# Designing a nanobody against a DUF5615 protein

The target is a DUF5615 domain-containing protein from Cytophagia.

Target sequence, possibly one domain of the protein: MKLLLDENVDVRFKFRFENTIHEVFTVRDMEWNGIKNGKLLQLAAEKGFNAFLCVDKNLPYQQNLTTLALPVIVLNVHRNVLPSLKQLLPDLLVLLNQTLKNQVYIVG

Starting nanobody, numbered sequentially like the target: QVQLVETGGGLVQPGGSLRLSCTASGFSIKDHAVTWYRQAPGKQRELVAVINDDGSRSNYTDSVRGRFTISRDNTKNMVYLQMNSLKPEDTAVYYCNVEMFNSWGQGTQVTVSS

Co-folded model of the target and the binder:
């Protein structure tokens, strides 16, 4: 899958996907810093991204959920740090192995 | 040379058990999640089980949950898949992979014959 990480996700999490079938890009890698969430998701869908990964539990509810442009995956951690994010990898990888709908998924 | 080698496959009757081993050489698996995949004839390769780097978390595809157990021994650079209550639909070539690799070993054949 081609995955977009929100800029608030610890960038070191991207490297846990190195040499997997998943291609991971940050908002900064795409030079999309400052694009608002609604336009960001639409742009990501147009550029062929398959899912958006974030840590902000409120971010998907700032959008109209009936019109999500791509799947949104919320990484539900107590602390937004690499050790906590790494603990979600088994559940995240199982989820990414499924066909995703344009809806919110909670991991963790 | 960096390698993953799968062993432990074989022919077994329905309801039987097998234990697969994944041996890494040329690198250390202690910092990496490890995933078992399988591929049946004519089908796409599918995820079976995953274990995180320290073994504290694991997950499984629904078809094997409760029957298969993934585990690891980082001191031996090995990961295991204990397969219990085997069914004919578990027949496949089984592969292990680490997050650092985008290449596959030869796998190990598991055949469950009624």
């Amino acid at each position: 899958m081609k995955l977009l990480l929100d800029e608030n996700v610890d960038v070191r999490f991207k490297f846990r996907f190195e040499n997997t079938i998943h291609e991971v890009f940050t908002v900064r890698d795409m030079e999309w810093n400052g694009i608002k969430n609604g336009k960001l998701l639409q742009l990501a869908a147009e550029k062929g991204f398959n899912a958006f990964l974030c840590v902000d539990k409120n971010l998907p509810y700032q959008q109209n959920l009936t019109t999500l442009a791509l799947p949104v995956i919320v990484l539900n951690v107590h602390r937004n740090v690499l050790p906590s994010l790494k603990q979600l990898l088994p559940d995240l990888l199982v989820l990414l192995n499924q066909t995703l709908k344009n809806q919110v998924y909670i991991v963790g | 040379q960096v390698q993953l080698v799968e062993t432990g496959g074989g022919l077994v009757q329905p309801g039987g058990s097998l234990r697969l081993s994944c041996t890494a050489s040329g690198f250390s698996i202690k910092d990496h999640a490890v995933t078992w995949y399988r591929q049946a004839p004519g089908k796409q390769r599918e995820l079976v089980a995953v274990i995180n780097d320290d073994g504290s978390r694991s997950n499984y595809t629904d078809s094997v949950r409760g029957r298969f157990t993934i585990s690891r021994d980082n001191t031996k650079n090995m990961v295991y898949l204990q397969m219990n209550s085997l069914k004919p639909e578990d027949t496949a070539v089984y592969y292990c992979n680490v997050e650092m690799f985008n290449s596959w070993g030869q796998g190990t054949q598991v055949t469950v014959s009624s």

All structures and binding effects here are computed, and none come from experiment.

1. The first design makes the change I51A in the nanobody's CDR2 loop, and it ranks about the same as the start. Ile51 only grazes the target's Pro90, and the smaller alanine does likewise, so the extra bulk seems to add little at the interface. A backbone hydrogen bond appears elsewhere, from the binder's Phe101 to the target's Asn19, with no clear benefit. The starting sequence remains the running best.

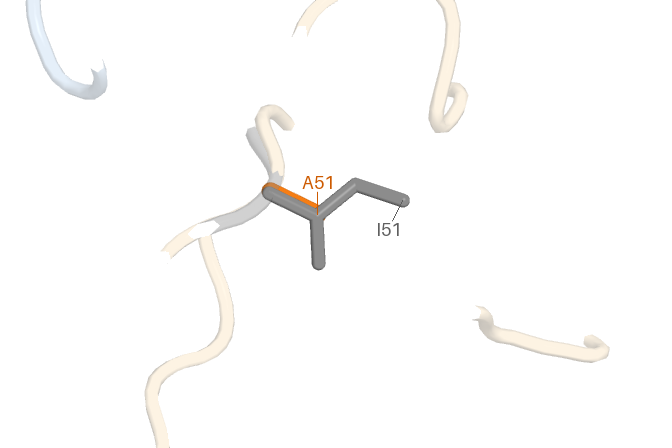
I51A in close-up, with no target residue near enough to draw; in these views the old side chain is gray, the new one orange and target residues blue. Only one of the repeated predictions is pictured each time, with dashes for its possible hydrogen bonds; only those that persist from model to model count as bonds in the text.

2. Next come S56L and S58Y, both in CDR2. The calculation strongly disfavors the pair. Ser56 had formed a hydrogen bond with the target's Gln87, while Ser58 lay at the fringe of the target's Pro90, and the new design has no reliable docked position. Leucine cannot replace that hydrogen bond, and tyrosine needs far more room than serine. Either could be responsible, and both are dropped.

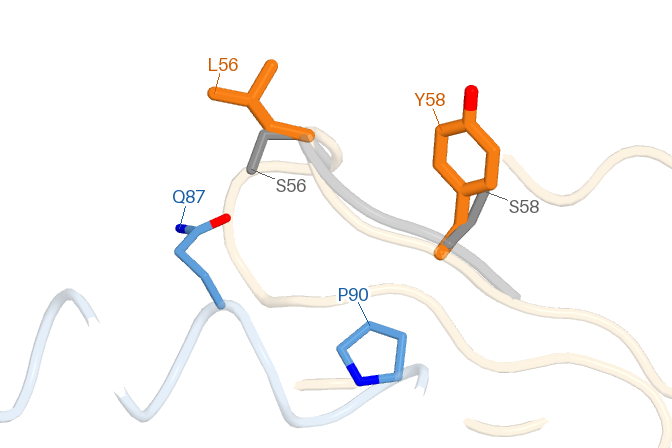
S56L and S58Y near the target's Gln87 and Pro90, with the variant laid onto the earlier pose.

3. With D31F, in CDR1, the nanobody is predicted to bind far more weakly. Asp31 makes only slight contact with the target's Arg16, yet with phenylalanine the model cannot place the binder confidently. Losing a negative charge near an arginine may matter, as may the size of the ring, but so light a contact does not explain so large a drop. Aspartate stays.

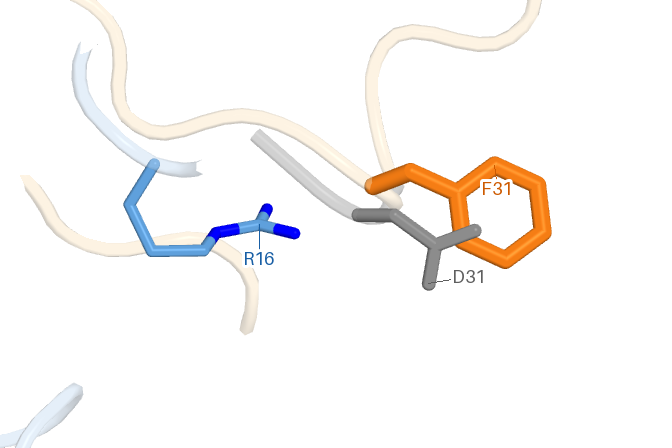
D31F beside the target's Arg16, with the variant laid onto the earlier pose.

4. This design combines I51R and D54N in CDR2, and it ranks worse than the running best. Ile51 and Asp54 had only brushed the target's Pro90 and Gln87, respectively, and the variant's placement is uncertain. Together the changes make the loop more positive, which might suit it poorly so near the target's Lys86. The contacts cannot settle this, and neither change is kept.

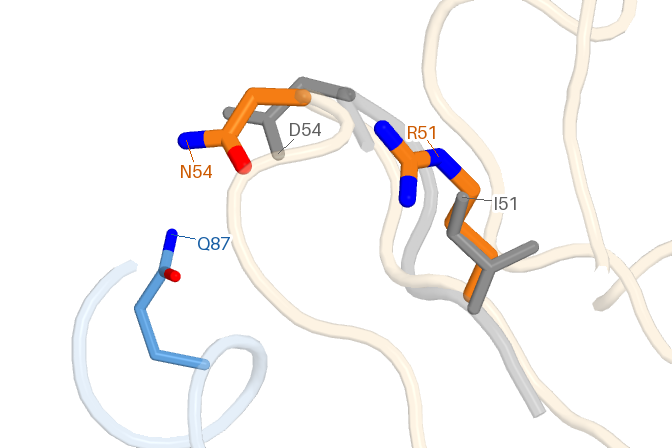
I51R and D54N, shown with the target's Gln87.

5. N52Y, also in CDR2, is far inferior by the score. Asn52 had rested against the target's Pro90 and hydrogen-bonded to its Gln87, and with tyrosine no convincing arrangement of the complex emerges. This position lies right against a target helix, so a large, rigid ring probably has nowhere to go. The starting sequence is still the running best.

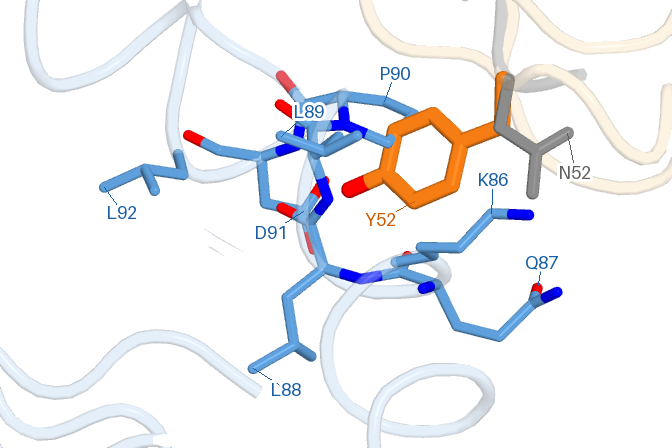
N52Y against the target's stretch from Lys86 to Leu92, with the variant laid onto the earlier pose.

6. F101K changes CDR3, and the modelled interface improves. Phe101 had hardly reached the target's Asn19, whereas the lysine forms a hydrogen bond to the backbone of the target's Glu18. Next door, the binder's Met100 now lies against the target's Phe17 and Thr20 and makes a backbone-to-backbone hydrogen bond with its Ile21, although the binder's Glu99 stops packing on the target's Arg16. A flexible hydrogen-bond donor plausibly suits this polar loop better than an aromatic ring. The design becomes the running best.

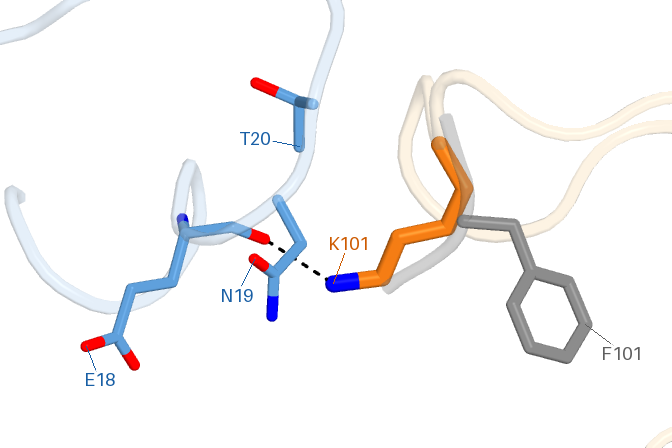
F101K beside the target's Glu18, Asn19 and Thr20.

7. The next change, D31G in CDR1, is disfavored by the calculation. In the running best, the backbone of Asp31 hydrogen-bonds to the target's Arg16. Glycine leaves only faint contact with the target's Arg16 and Lys86, and the backbone bond between the binder's Met100 and the target's Ile21 also disappears. Since glycine and phenylalanine both do poorly here, aspartate may help through its charge or by holding the loop in shape. It is retained.

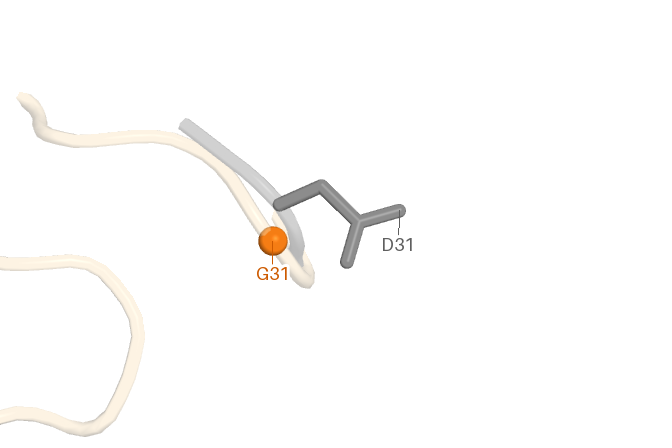
D31G, with no target residue near enough to draw.

8. S58D and N59T go into CDR2 together, and the design ranks far worse. Ser58 was marginal, but Asn59 had packed against the target's Pro90 and Val94 and hydrogen-bonded to its Asp91. The variant finds no dependable binding position. The shorter, branched threonine may fail to reach the same partners, and the new aspartate may be repelled by the target's Asp91. Their effects cannot be separated, and both are discarded.

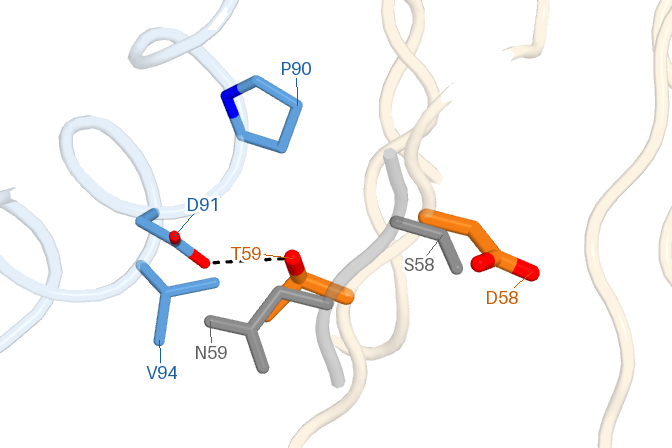
S58D and N59T with the target's Pro90, Asp91 and Val94.

9. With R57W, again in CDR2, the modelled interface deteriorates sharply. Arg57 had formed a salt bridge with the target's Asp91, and with tryptophan the docking becomes unreliable. A bulky, neutral ring cannot pair with a carboxylate as arginine does, so the lost charge pair is a likely cause, perhaps along with crowding. The F101K design remains the running best.

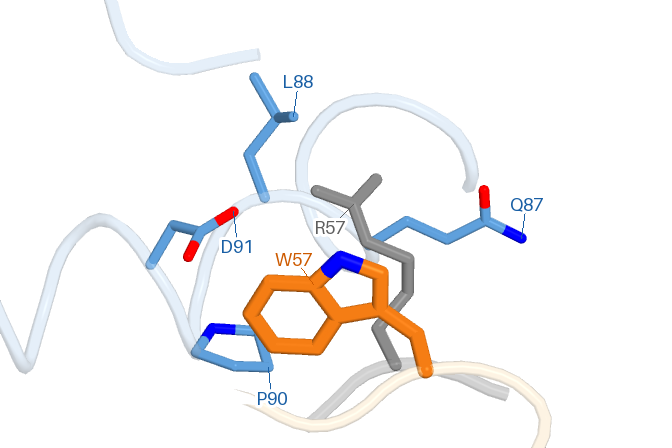
R57W near the target's Gln87, Leu88, Pro90 and Asp91.

10. N102R, in CDR3, is predicted to bind more tightly. Asn102 had made a backbone-to-backbone hydrogen bond with the target's Asn19 and touched its Ile21. Arginine instead hydrogen-bonds to the backbone of the target's Thr20 and lies along both Thr20 and Ile21. The binder's Lys101 also gains contact with that threonine, while framework Leu47 loses contact with the target's Leu93. As at position 101, a long side chain with a positive tip seems well suited to this loop. The change joins F101K in the running best.

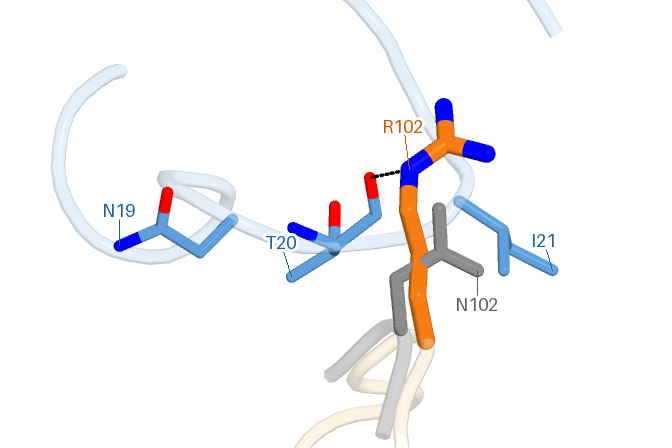
N102R beside the target's Asn19, Thr20 and Ile21.

11. This design combines D31G in CDR1 with S56D and N59T in CDR2. The calculation disfavors it heavily. The original residues had hydrogen-bonded to the target's Arg16, Gln87 and Asp91, respectively, and without them the binder has no trustworthy placement. D31G was already unfavorable alone and N59T appeared in another poor design, but the share of each here is unknown. None is carried forward.

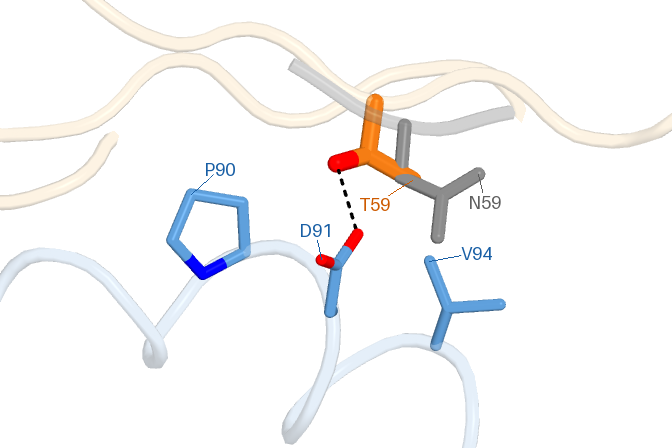
N59T with the target's Pro90, Asp91 and Val94.

12. M100G, in CDR3, ranks worse than the running best. Met100 had packed against the target's Ile21, His22 and Leu93 and shared a backbone hydrogen bond with Ile21. Glycine merely skims the target's Phe15, Arg16 and Glu18. The binder's Asp31 and Lys101 lose their hydrogen bonds to the target's Arg16 and Glu18. In exchange, its Leu47 and Glu99 regain their packing, and the backbone of Lys101 bonds to the target's Asn19. In this setting those gains apparently fall short of replacing the methionine, which stays.

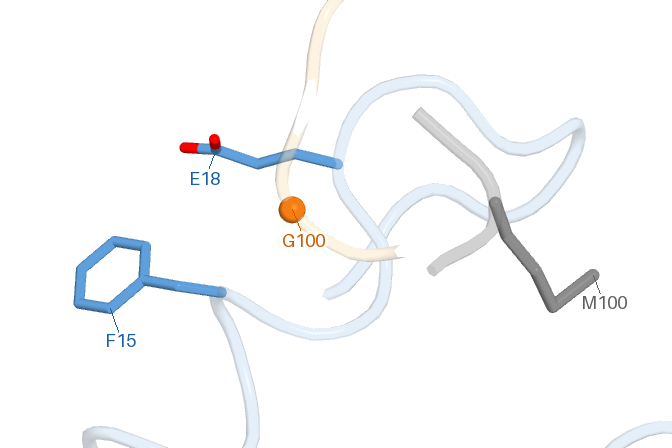
M100G near the target's Phe15 and Glu18, with the old binder laid onto the new pose.

13. Pairing S58T in CDR2 with M100G gives a design that is inferior by the score. Threonine, like serine before it, sits at the edge of the target's Pro90 and Asp91. Gly100 again gives up the methionine's packing, and the binder's Lys101 loses its hold on the target's Glu18, Asn19 and Thr20. Contacts gained by the binder's Leu47 and Arg102 do not compensate. The result resembles M100G alone, suggesting that S58T does little, and the running best is unchanged.

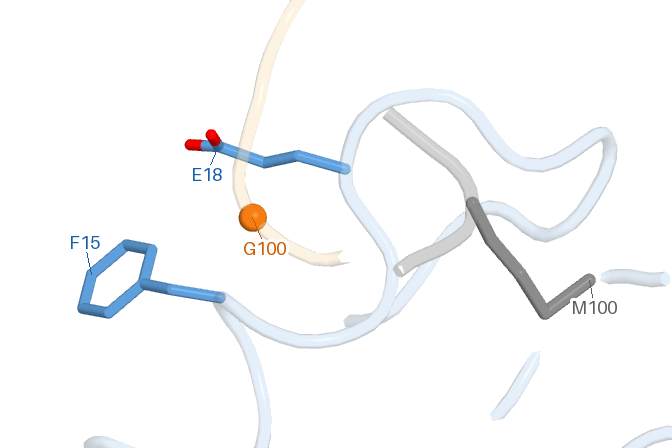
M100G near the target's Phe15 and Glu18, with the old binder laid onto the new pose.

14. A33Y in CDR1, N52S in CDR2 and M100G in CDR3 are made together, and the calculation favors the combination. Ala33 had scarcely reached the target's Leu89. Tyrosine packs against the target's Arg16, Leu89 and Leu93 and hydrogen-bonds to the Arg16 backbone. Ser52 keeps the contact with the target's Pro90 but gives up the bond to Gln87, and the backbone of Gly100 bonds to the target's Asn19. Elsewhere, the binder's Asn59, Glu99 and Arg102 gain packing, while Asp31 and Lys101 lose hydrogen bonds and Leu47 leaves the target's Asn97. Tyrosine may take over the methionine's role on the target's Leu93, which would explain why glycine is now acceptable, but no design isolates it. All three changes enter the running best.

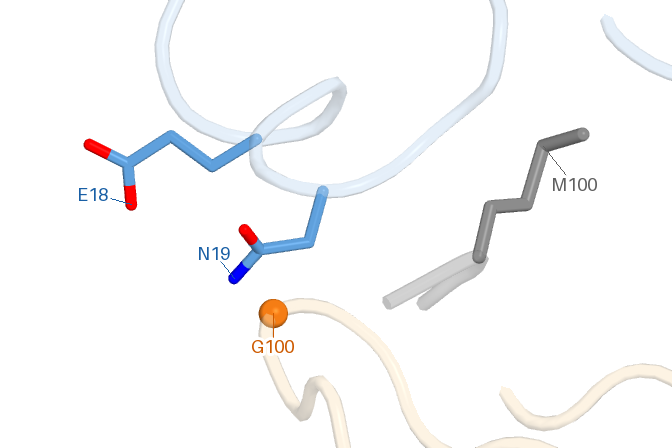
M100G beside the target's Glu18 and Asn19, with the old binder laid onto the new pose.

15. With H32G in CDR1 and S56N in CDR2, the modelled interface improves. Neither histidine nor glycine at position 32 makes lasting contact with the target. Ser56 has by now lost its own contact, and asparagine only just reaches the target's Gln87. The clearer shifts are nearby: the binder's Asp54 gains a hydrogen bond to that glutamine, and its Asp31 loses a backbone bond to the target's Lys86. The benefit may come indirectly from how the loops sit, and it cannot be assigned to either change. Both are carried forward.

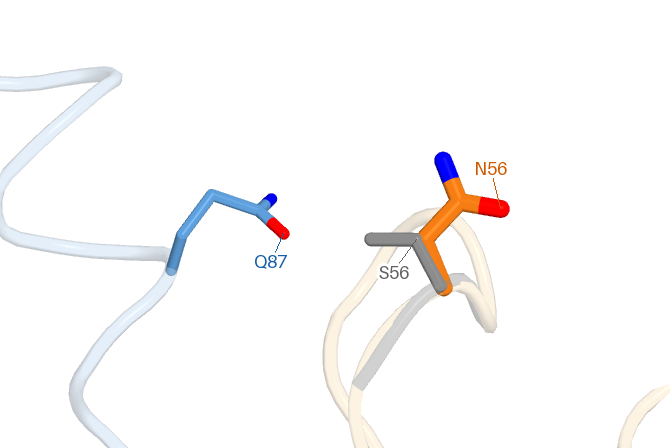
S56N beside the target's Gln87.

16. S52V, in CDR2, leaves the ranking essentially level. Serine rests on the target's Pro90, and valine keeps that contact while also touching Gln87. Alongside the results for asparagine and tyrosine, this suggests the position accepts compact side chains, polar or not, and has little room for a ring. The running best keeps serine.

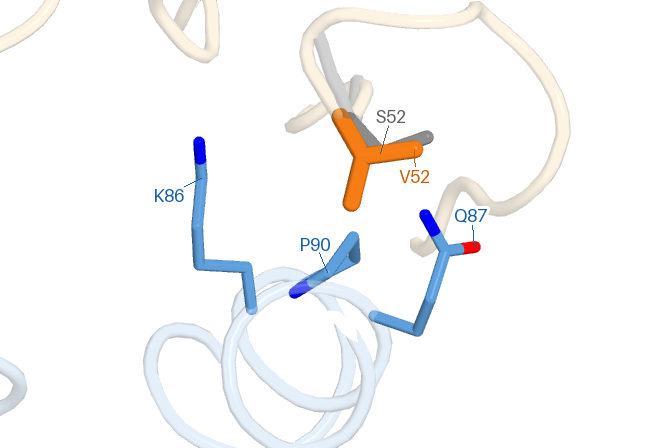
S52V with the target's Lys86, Gln87 and Pro90.

17. D53S in CDR2 is combined with G100F and R102D in CDR3, and the design is predicted to bind more weakly. Asp53 had formed a salt bridge with the target's Lys86, whereas serine makes no persistent contact. Phe100 lacks glycine's backbone bond to the target's Asn19 and only grazes its Arg16. Asp102 has much less contact with the target's Asn19 than arginine did, and brings a negative charge near its Glu18. Any of these could contribute, and none is kept.

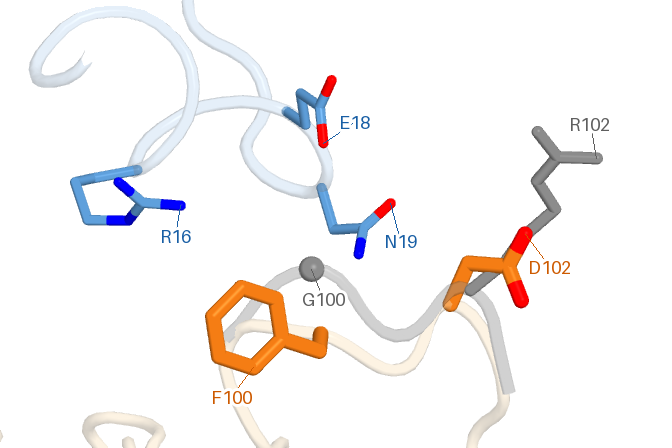
G100F and R102D near the target's Arg16, Glu18 and Asn19.

The best design overall is design 15, which carries H32G, A33Y, N52S, S56N, M100G, F101K and N102R. It ranks far better than the start, and its interface is predicted with confidence.

Its sequence is: QVQLVETGGGLVQPGGSLRLSCTASGFSIKDGYVTWYRQAPGKQRELVAVISDDGNRSNYTDSVRGRFTISRDNTKNMVYLQMNSLKPEDTAVYYCNVEGKRSWGQGTQVTVSS

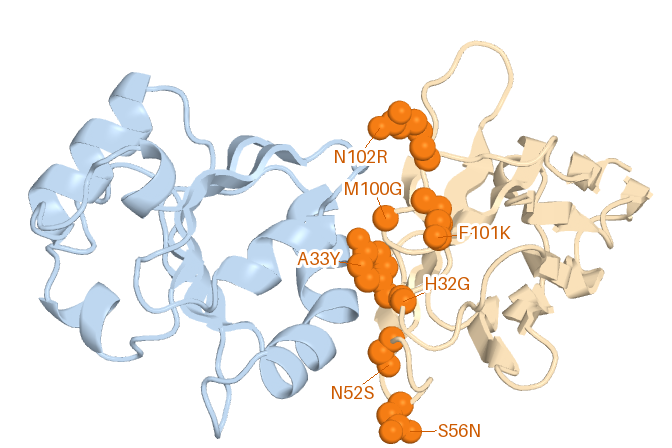
The final complex, with the target in pale blue, the binder in pale orange and the side chains that differ from the start as orange spheres.

The predictions favor a binder that covers two neighboring parts of this target. The first is the helical surface from Lys86 to Val94. Its nonpolar residues, Leu89, Pro90, Leu93 and Val94, are covered by the binder's Tyr33, Leu47, Val50, Ser52 and Asn59, with a compact side chain preferred at position 52. Its polar residues take complementary partners from CDR2: Asp53 for the target's Lys86, Asp54 for its Gln87, and Arg57 and Asn59 for its Asp91.

The second part is the target's Arg16 and the loop that follows. Arg16 pairs with the binder's Glu99 and with Tyr33, whose ring links the two parts, while the target's Asn19 meets the Gly100 backbone and Arg102. Long, positive side chains are favored at binder positions 101 and 102, although their first hydrogen bonds do not persist in the final model.

The calculations argue against large rings at binder positions 31, 52 and 57, against giving up Asp31, and against removing Met100 unless other changes compensate. With less certainty, because these changes never came alone, they also discourage replacing Asp53 or Asn59 and putting a negative charge at position 102.